# Fitting a nanobody to an RRM domain from Helobdella robusta

A glutamine sits on a helix of our target, an RRM domain-containing protein from Helobdella robusta. Its amide can both give and accept hydrogen bonds, and its neighbours include charged residues and oily leucines. The binder is a nanobody, numbered here sequentially along its chain, as is the target. All structures and binding effects below are computed predictions, not measurements.

The target sequence: EVDGRSIWVGNVDYGATLKGMNKHFEQCGLIKSTKILRDKYSGKPKGFAYIEFLDVVSIKLALKLNESLFCGRQIKVTAKRTNIHGLSTTDRKPRGRGIRSRG

The starting nanobody: QVQLQESGGGLVQAGGSLRLTCALSERIRNIQNLGWFRQPPGKEREFVASLNVILELTHYTDSVKGRFTISRDNAENTLYLQMNSLKTEDTAVYYCAASRSAGPLTPERADYWGQGTQVTVSS

This is the structural model for those sequences.
């Protein structure tokens, strides 16, 4: 349920803030929580985040923001996963062979 | 250099229609939100309508819902505002705006503005 209402966001600029992330995604629907992942030792951002929406219908809209520009970078947006698959084998590094359309 | 160029303003009688056009320069890149603002005489600039080009969602201020329609022609790189059933309170300078942010369009988030086109609605 939570994973079905959540997205993984990659290629997140280190200067990104929770407020900025929420504003970028808020037209997709109400956001329940946003977490920018950080290295627990250095405190530096890891370059990705999770966003949980209140309603699963928001996921379809949020996926349209894949490759959108945020903080000067084209972010990656995928559905959060509970299993290992080619796009998300770990929460930190999505599995990717590059997408056809690099923008 | 003109990056957004409005046209289609003018004088119209109440109840009439106008279509505003905003030509976007091809130099403008990575636009995610487009919209229209207006500044009535003696008042601050206010939001009219927006179009999120990625999410394909439109938003309108309450006073224009059902009367105004925002749309876009990707091939012509052109934004439109069809204004029907015009009222005297719609009199304003209308501004086209563009933003590279996917968040809601506000004056603070607009990266590009047009010069404005006058719409005057007479009774």
């Amino acid at each position: 349920e939570v994973d079905g209402r959540s997205i993984w966001v990659g290629n997140v600029d280190y200067g990104a803030t929770l407020k900025g992330m929420n504003k970028h995604f808020e037209q997709c629907g109400l956001i329940k929580s946003t977490k920018i992942l950080r290295d627990k030792y250095s405190g530096k951002p890891k370059g990705f985040a999770y966003i949980e929406f209140l309603d699963v219908v928001s996921i379809k809209l949020a996926l349209k923001l894949n490759e959108s520009l945020f903080c000067g970078r084209q972010i990656k947006v995928t559905a959060k996963r509970t299993n290992i698959h080619g796009l998300s084998t770990t929460d930190r590094k999505p599995r990717g062979r590059g997408i056809r359309s690099r923008g | 250099q003109v990056q957004l160029q409005e046209s289609g303003g003018g004088l119209v009688q109440a109840g009439g229609s106008l279509r505003l056009t905003c030509a976007l320069s091809e130099r403008i890149r990575n636009i995610q939100n487009l919209g229209w603002f207006r500044q009535p005489p003696g008042k601050e600039r206010e939001f009219v309508a927006s179009l999120n080009v990625i999410l394909e969602l439109t938003h309108y201020t309450d006073s224009v819902k059902g009367r105004f329609t925002i749309s876009r022609d990707n091939a012509e790189n052109t934004l439109y505002l069809q204004m029907n059933s015009l009222k005297t309170e719609d009199t304003a300078v209308y501004y086209c705006a563009a933003s590279r942010s996917a968040g809601p369009l506000t004056p603070e988030r607009a990266d590009y503005w047009g010069q404005g086109t006058q719409v005057t609605v007479s009774s």

That glutamine is the target's Gln27, and it starts with a hydrogen bond to the nanobody's Asn52 in CDR2, one of the binding loops. The same loop covers the target's Leu61, Lys64 and Leu65. CDR1 reaches the target's Leu69 on a strand, while CDR3 lies along its helical Lys23, His24 and Glu26. Each trial changes the best design so far and is judged against it.

## 1. What happens when two CDR2 side chains change shape?

This trial changes isoleucine 54 to valine and leucine 55 to isoleucine. Ile54 rests on the target's Lys64 and Leu65, while Leu55 touches both of these as well as Gln27, Cys28 and Leu61.

The modelled interface deteriorates, and no reliable binding pose emerges. Both replacements branch close to the backbone and may fit this patch less well, though their effects cannot be separated.

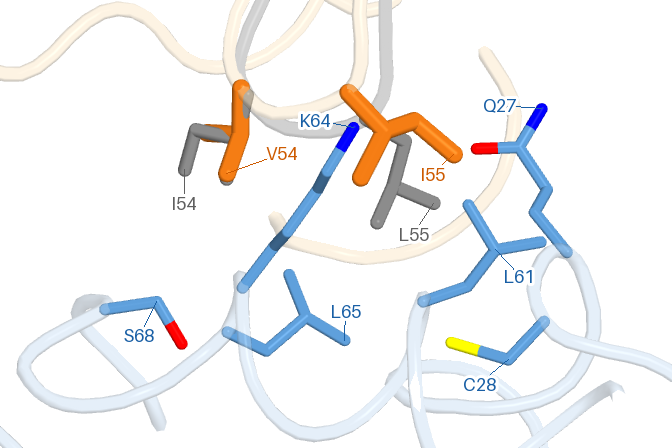
Isoleucine 54 to valine and leucine 55 to isoleucine, laid onto the earlier pose near the target's Leu61, Lys64 and Leu65, with old side chains gray, new ones orange and target residues blue. Throughout, dashed lines are the polar contacts of just the one model drawn; a bond that most other predictions lack is treated as absent in the text.

## 2. How does a longer side chain fare at position 102?

In CDR3, alanine 102 changes to glutamine. The alanine's methyl group touches the target's His24.

The modelled interface improves greatly, and Gln102 is carried forward. It keeps His24, reaches the target's Leu65 and hydrogen-bonds to Gln27 through its own backbone. The nanobody's Asn52 now also presses against Gln27, while Pro104 lets go of it. Glutamine probably spans a gap that alanine is too short to fill.

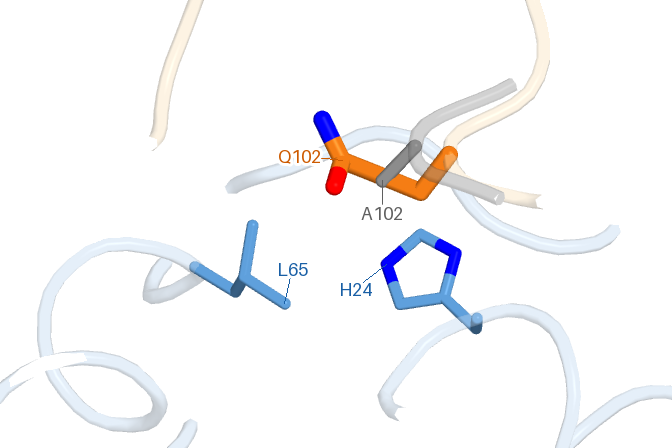
Alanine 102 to glutamine, with the target's His24 and Leu65.

## 3. What does a hydroxyl do at position 103?

The substitution is glycine 103 to serine, in CDR3. The glycine only grazes the target's Lys23 and Gln27.

The modelled interface holds about level, so glycine stays. Serine brushes the same residues, and the nanobody's Gln102 loses its backbone hydrogen bond. There seems to be room for a small side chain, but little for a hydroxyl to gain.

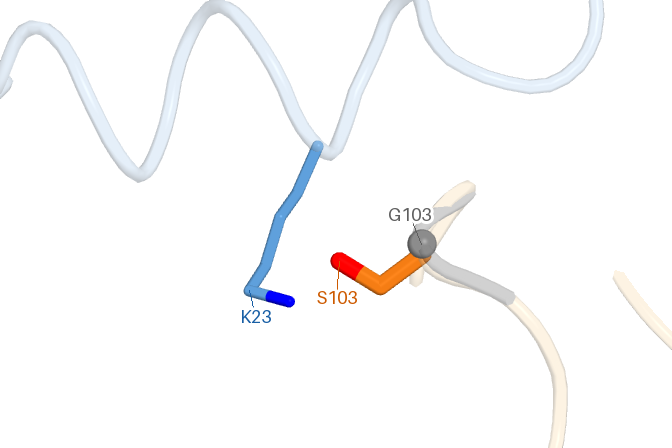
Glycine 103 to serine, beside the target's Lys23.

## 4. How much rests on the amide at position 33?

Asparagine 33 to alanine, in CDR1, joins glycine 103 to serine. In the best design so far, Asn33 hydrogen-bonds to the target's Gln27, and Gly103 skims Lys23 and Gln27.

The modelled interface is essentially unchanged, and neither substitution is kept. Ala33 has no lasting contact, while Ser103 lightly touches the target's Lys23 and His24. Since serine alone also makes little difference, the Asn33 hydrogen bond appears dispensable.

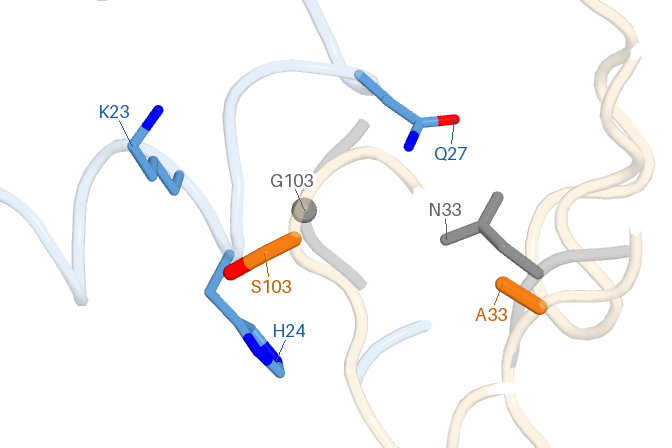
Asparagine 33 to alanine and glycine 103 to serine, with the target's Lys23, His24 and Gln27.

## 5. How does a positive charge suit position 103?

Here we change glycine 103 to lysine, at a spot just within reach of the target's Lys23 and Gln27.

The modelled interface deteriorates sharply, leaving no trustworthy pose. Lysine may be too long for the space, and repulsion from the target's Lys23 could add to the trouble.

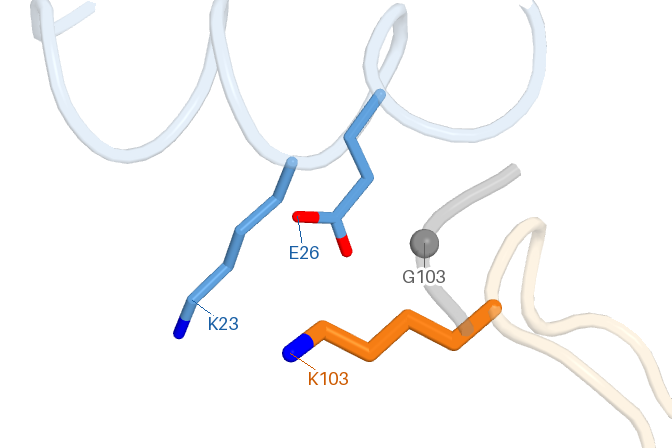
Glycine 103 to lysine, with the target's Lys23 and Glu26.

## 6. What about an acid there, with a leucine in CDR1?

Glycine 103 to aspartate comes with asparagine 30 to leucine. Asn30 lies against the target's Leu69, and Gly103 sits at the edge of Lys23 and Gln27.

This pair makes the modelled interface deteriorate. Leu30 keeps the Leu69 contact, Asp103 meets Lys23 without forming a salt bridge, and the nanobody's Gln102 loses its backbone hydrogen bond. Crowding a charge away from water may be costly, but this trial alone cannot assign blame.

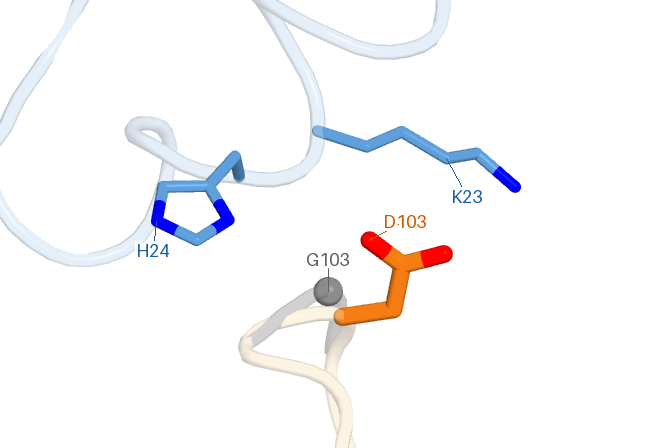
Glycine 103 to aspartate, near the target's Lys23 and His24.

## 7. What follows from exchanging two amides?

The substitutions are asparagine 52 to histidine and glutamine 102 to glutamate. Asn52 touches and hydrogen-bonds to the target's Gln27. Gln102 lies on His24 and Leu65, with its backbone bonded to Gln27.

The deterioration in the modelled interface is large, and the nanobody cannot be placed with confidence. Histidine's ring might crowd Gln27, or glutamate's charge might sit poorly beside Leu65. Either or both could be responsible.

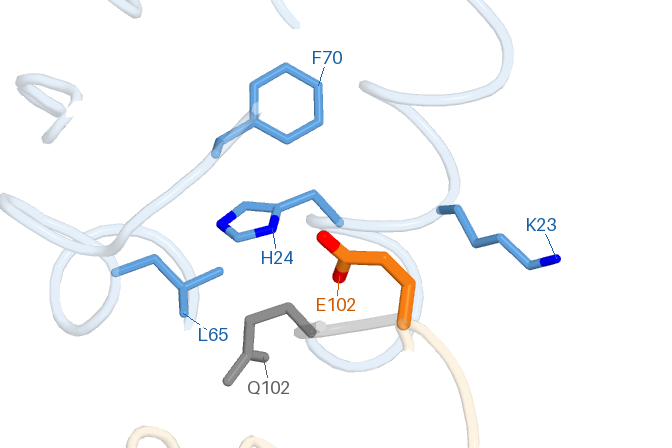
Glutamine 102 to glutamate, among the target's Lys23, His24, Leu65 and Phe70.

## 8. How does position 57 respond to a charge?

In CDR2, leucine 57 changes to aspartate. The leucine leans on the target's Gln27.

The modelled interface deteriorates severely, with no dependable pose. Leucine may shelter the edge of the interface, a role that a short, water-loving acid would fill badly.

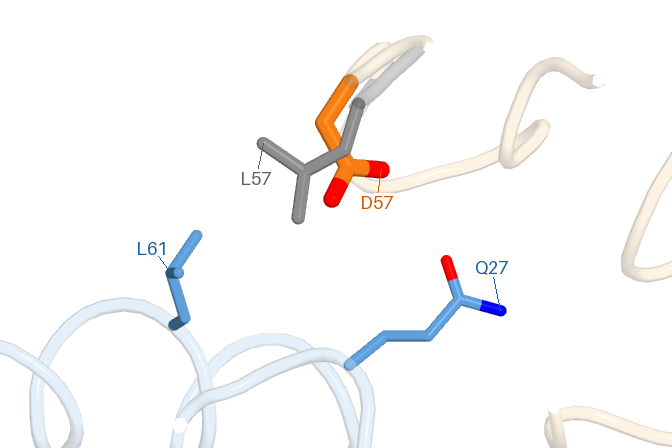
Leucine 57 to aspartate, laid onto the earlier pose beside the target's Gln27 and Leu61.

## 9. Does position 102 suit a branched hydrocarbon?

We change glutamine 102 to valine. The glutamine bridges the target's His24 and Leu65 and bonds to Gln27 through its backbone.

The modelled interface deteriorates markedly, and the pose becomes uncertain. An oily group might seem a natural partner for Leu65, but valine probably lacks the reach and puts its bulk too near the backbone.

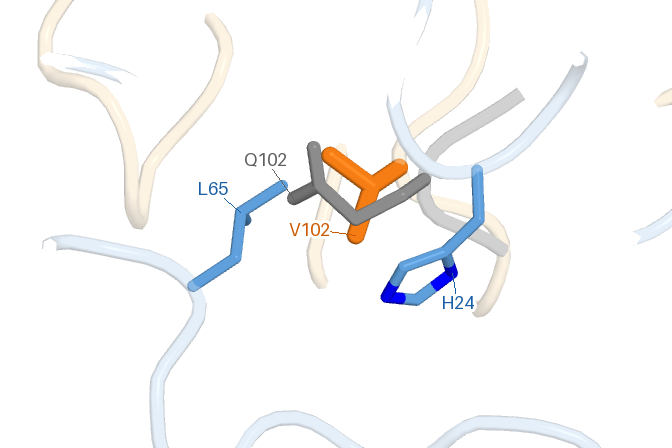
Glutamine 102 to valine, with the target's His24 and Leu65.

## 10. What does a rigid ring do in the same place?

Now the change is glutamine 102 to proline, again replacing the residue that contacts the target's His24, Leu65 and Gln27.

Once more the modelled interface deteriorates heavily, and no convincing pose remains. Proline is short, restricts the loop's shape and has no backbone NH to donate a hydrogen bond. Any of these could matter.

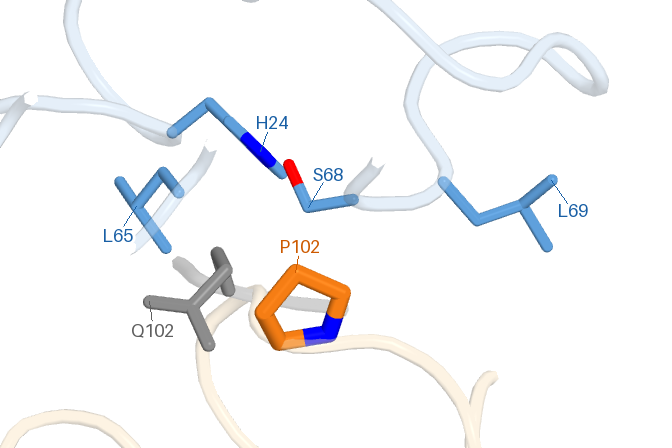
Glutamine 102 to proline, near the target's His24, Leu65, Ser68 and Leu69.

## 11. What if one neighbour of Gln27 grows while another shrinks?

This trial combines asparagine 33 to lysine with leucine 57 to alanine. Asn33 hydrogen-bonds to the target's Gln27, and Leu57 rests against it.

The modelled interface deteriorates. Lys33 keeps a hydrogen bond, but Ala57 scarcely reaches Gln27. Elsewhere in the nanobody, Asn52 loses its packing on Gln27, Gln102 its backbone bond, and Leu55 its contact with the target's Cys28, although Pro104 picks up Lys23. The fit around Gln27 seems to loosen, through one substitution or both.

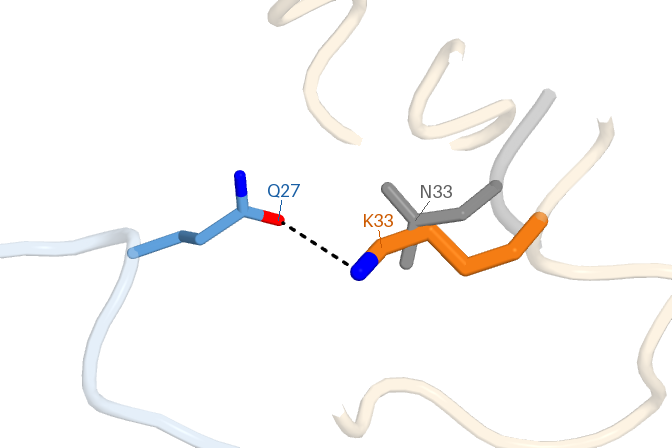
Asparagine 33 to lysine, beside the target's Gln27.

## 12. How does arginine behave at position 33?

The single substitution is asparagine 33 to arginine, replacing a compact hydrogen-bond partner of the target's Gln27.

The modelled interface deteriorates steeply and yields no reliable pose. Because alanine is tolerated here alongside Ser103, the likelier problem is arginine's bulk or charge, rather than the missing amide.

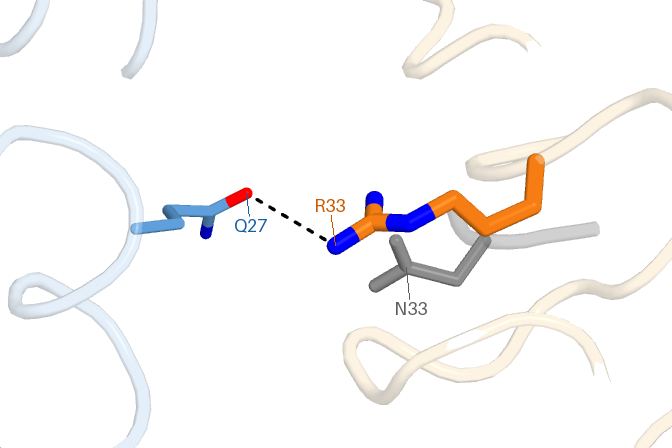
Asparagine 33 to arginine, with the target's Gln27.

## 13. What does an aromatic ring do at position 103?

We change glycine 103 to tyrosine, where the loop passes lightly over the target's Lys23 and Gln27.

A large deterioration of the modelled interface follows, with the pose left unresolved. Tyrosine is uncharged yet fares like lysine, which points to size as a shared problem.

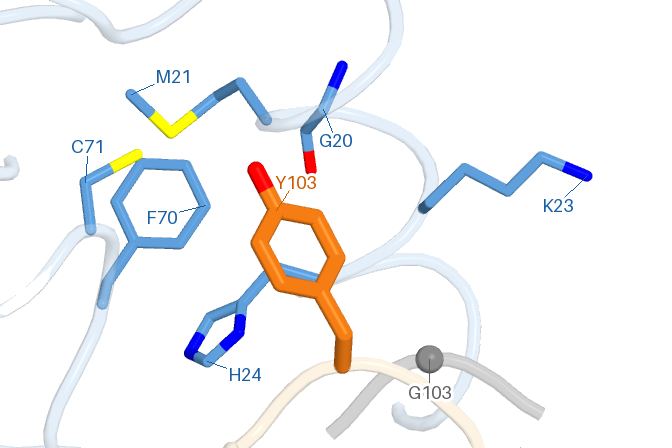
Glycine 103 to tyrosine, among the target's Gly20, Met21, Lys23, His24, Phe70 and Cys71.

## 14. What comes of pairing an isomer with a charge reversal?

Leucine 55 to isoleucine is combined with arginine 109 to aspartate, in CDR3. Leu55 nestles among the target's Gln27, Cys28, Leu61, Lys64 and Leu65. Arg109 touches the target's Lys23, bringing like charges together.

Overall, the modelled interface deteriorates. Asp109 does form a salt bridge with Lys23, but Ile55 misses Cys28 and Leu61. The nanobody's Asn52 also stops packing on Gln27, and Gln102 loses its backbone bond. Poorer packing plausibly outweighs the charge pairing, though Asp109 is not tested alone.

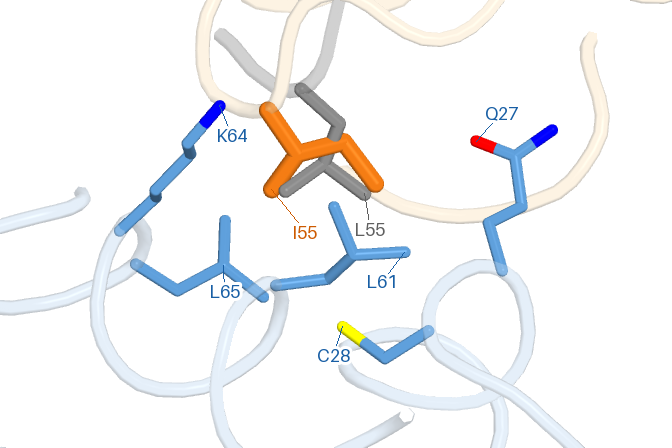
Leucine 55 to isoleucine, with the target's Gln27, Cys28, Leu61, Lys64 and Leu65.

## 15. How does a smaller side chain fare at position 55?

This time leucine 55 changes to valine on its own, in the hollow lined by the target's Gln27, Cys28, Leu61, Lys64 and Leu65.

The modelled interface deteriorates drastically, and no credible pose is found. Together with the isoleucine trials, this suggests that the hollow needs leucine's shape, with the branch farther from the backbone.

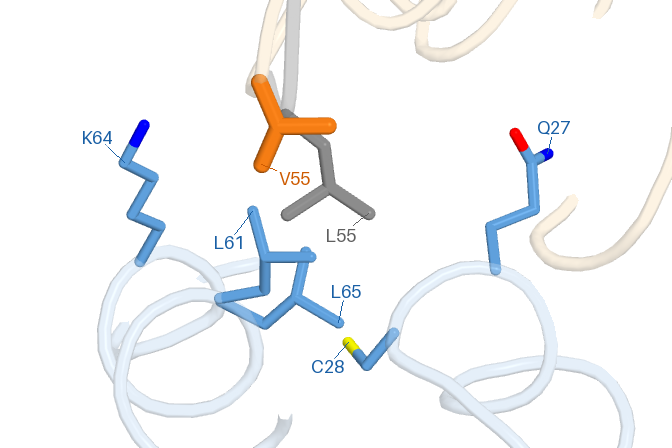
Leucine 55 to valine, laid onto the earlier pose among the target's Gln27, Cys28, Leu61, Lys64 and Leu65.

## 16. Is position 103 a place for leucine?

The substitution is glycine 103 to leucine, replacing a residue in only glancing contact with the target's Lys23 and Gln27.

The modelled interface deteriorates greatly, again without a dependable pose. Charged, aromatic and aliphatic bulk now give the same result, so the loop probably runs too close to the target for large side chains.

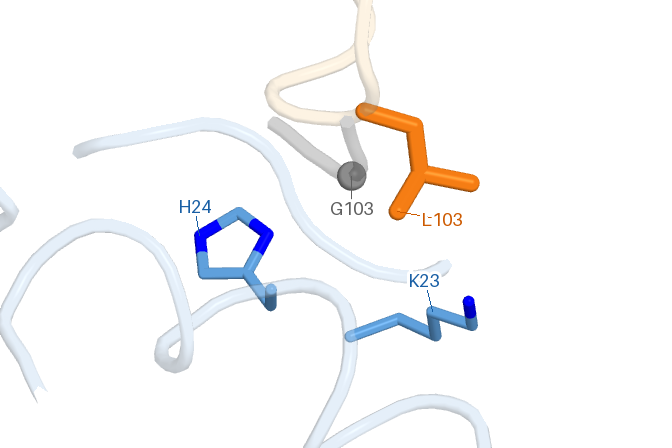
Glycine 103 to leucine, near the target's Lys23 and His24.

## 17. What does flexibility do at position 57?

We change leucine 57 to methionine, exchanging the branched side chain that lies on the target's Gln27 for an unbranched one.

Here the modelled interface deteriorates, though less than with aspartate. Met57 only brushes Gln27, and the nanobody loses both Asn52's packing and Gln102's backbone bond to that residue. Leucine's shape seems to count as well as its oiliness.

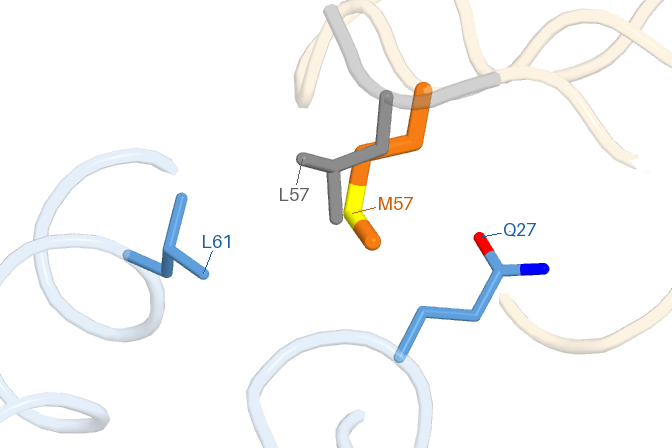
Leucine 57 to methionine, with the target's Gln27 and Leu61.

## 18. How does a methyl at 103 combine with leucine at 30?

Glycine 103 to alanine is paired with asparagine 30 to leucine. Gly103 grazes the target's Lys23 and Gln27, and Asn30 touches Leu69.

The modelled interface improves, and both substitutions are carried forward. Leu30 stays on Leu69, Ala103 just touches Lys23, and the nanobody's Gln102 loses its backbone bond, so the contacts do not explain the gain. Leucine may suit its oily partner, or alanine may steady the loop. Trial 6 differs only at position 103, so alanine is favored over aspartate there.

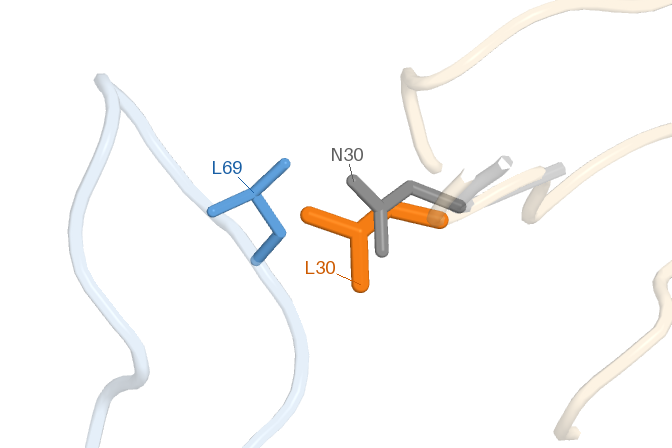
Asparagine 30 to leucine, beside the target's Leu69.

## 19. What does a large ring do at position 104?

In CDR3, proline 104 changes to tryptophan. The proline sits against the target's Glu26.

Again the modelled interface improves, and Trp104 is kept. It covers the target's Glu26 and Gln27, and its backbone hydrogen-bonds to Glu26. The nanobody's Asn33 and Gln102 regain hydrogen bonds to Gln27, Leu57 moves from Gln27 to the target's Leu61, and Gln32 stops packing on Leu69. Tryptophan probably helps by supplying both a broad surface and the backbone NH that proline lacks.

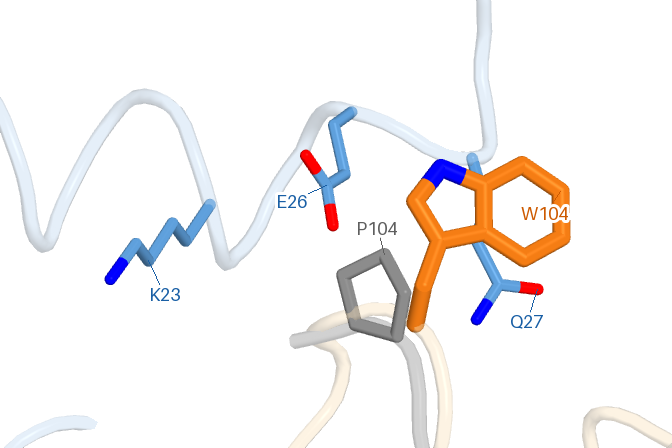
Proline 104 to tryptophan, with the target's Lys23, Glu26 and Gln27.

## What this target wants from a binder

The best design overall carries Leu30, Gln102, Ala103 and Trp104. Its modelled interface improves greatly on the starting one, and its pose is predicted with confidence.

The final nanobody: QVQLQESGGGLVQAGGSLRLTCALSERIRLIQNLGWFRQPPGKEREFVASLNVILELTHYTDSVKGRFTISRDNAENTLYLQMNSLKTEDTAVYYCAASRSQAWLTPERADYWGQGTQVTVSS

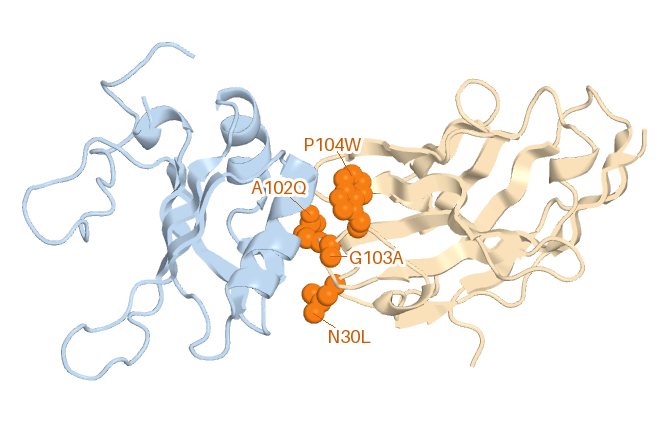
The whole final complex, with the target pale blue, the nanobody pale orange and side chains that differ from the start as orange spheres.

The predictions favor a binder that surrounds the target's Gln27 and fills the hollow beside it. In CDR2, that means leucine at 55 for the hollow, leucine at 57 along its edge, and Ile54 on the target's Leu65. The nanobody's Asn33 and Asn52 hydrogen-bond to Gln27, though the former seems optional, and its Gln32 bonds to the backbone of the target's Leu69. Leu30 helps only as part of a pair, as far as these trials show, and has no clear contact in the final model.

In CDR3, the predictions favor glutamine at 102 to span the target's His24 and Leu65, a very small residue at 103 beside Lys23, and tryptophan at 104 over Glu26 and Gln27.

They disfavor bulk at binder position 103, valine or proline at 102, early branching at 55, aspartate or methionine at 57, and arginine at 33. The nanobody's Arg109 remains near the target's like-charged Lys23, and whether reversing that charge alone would help is an open question.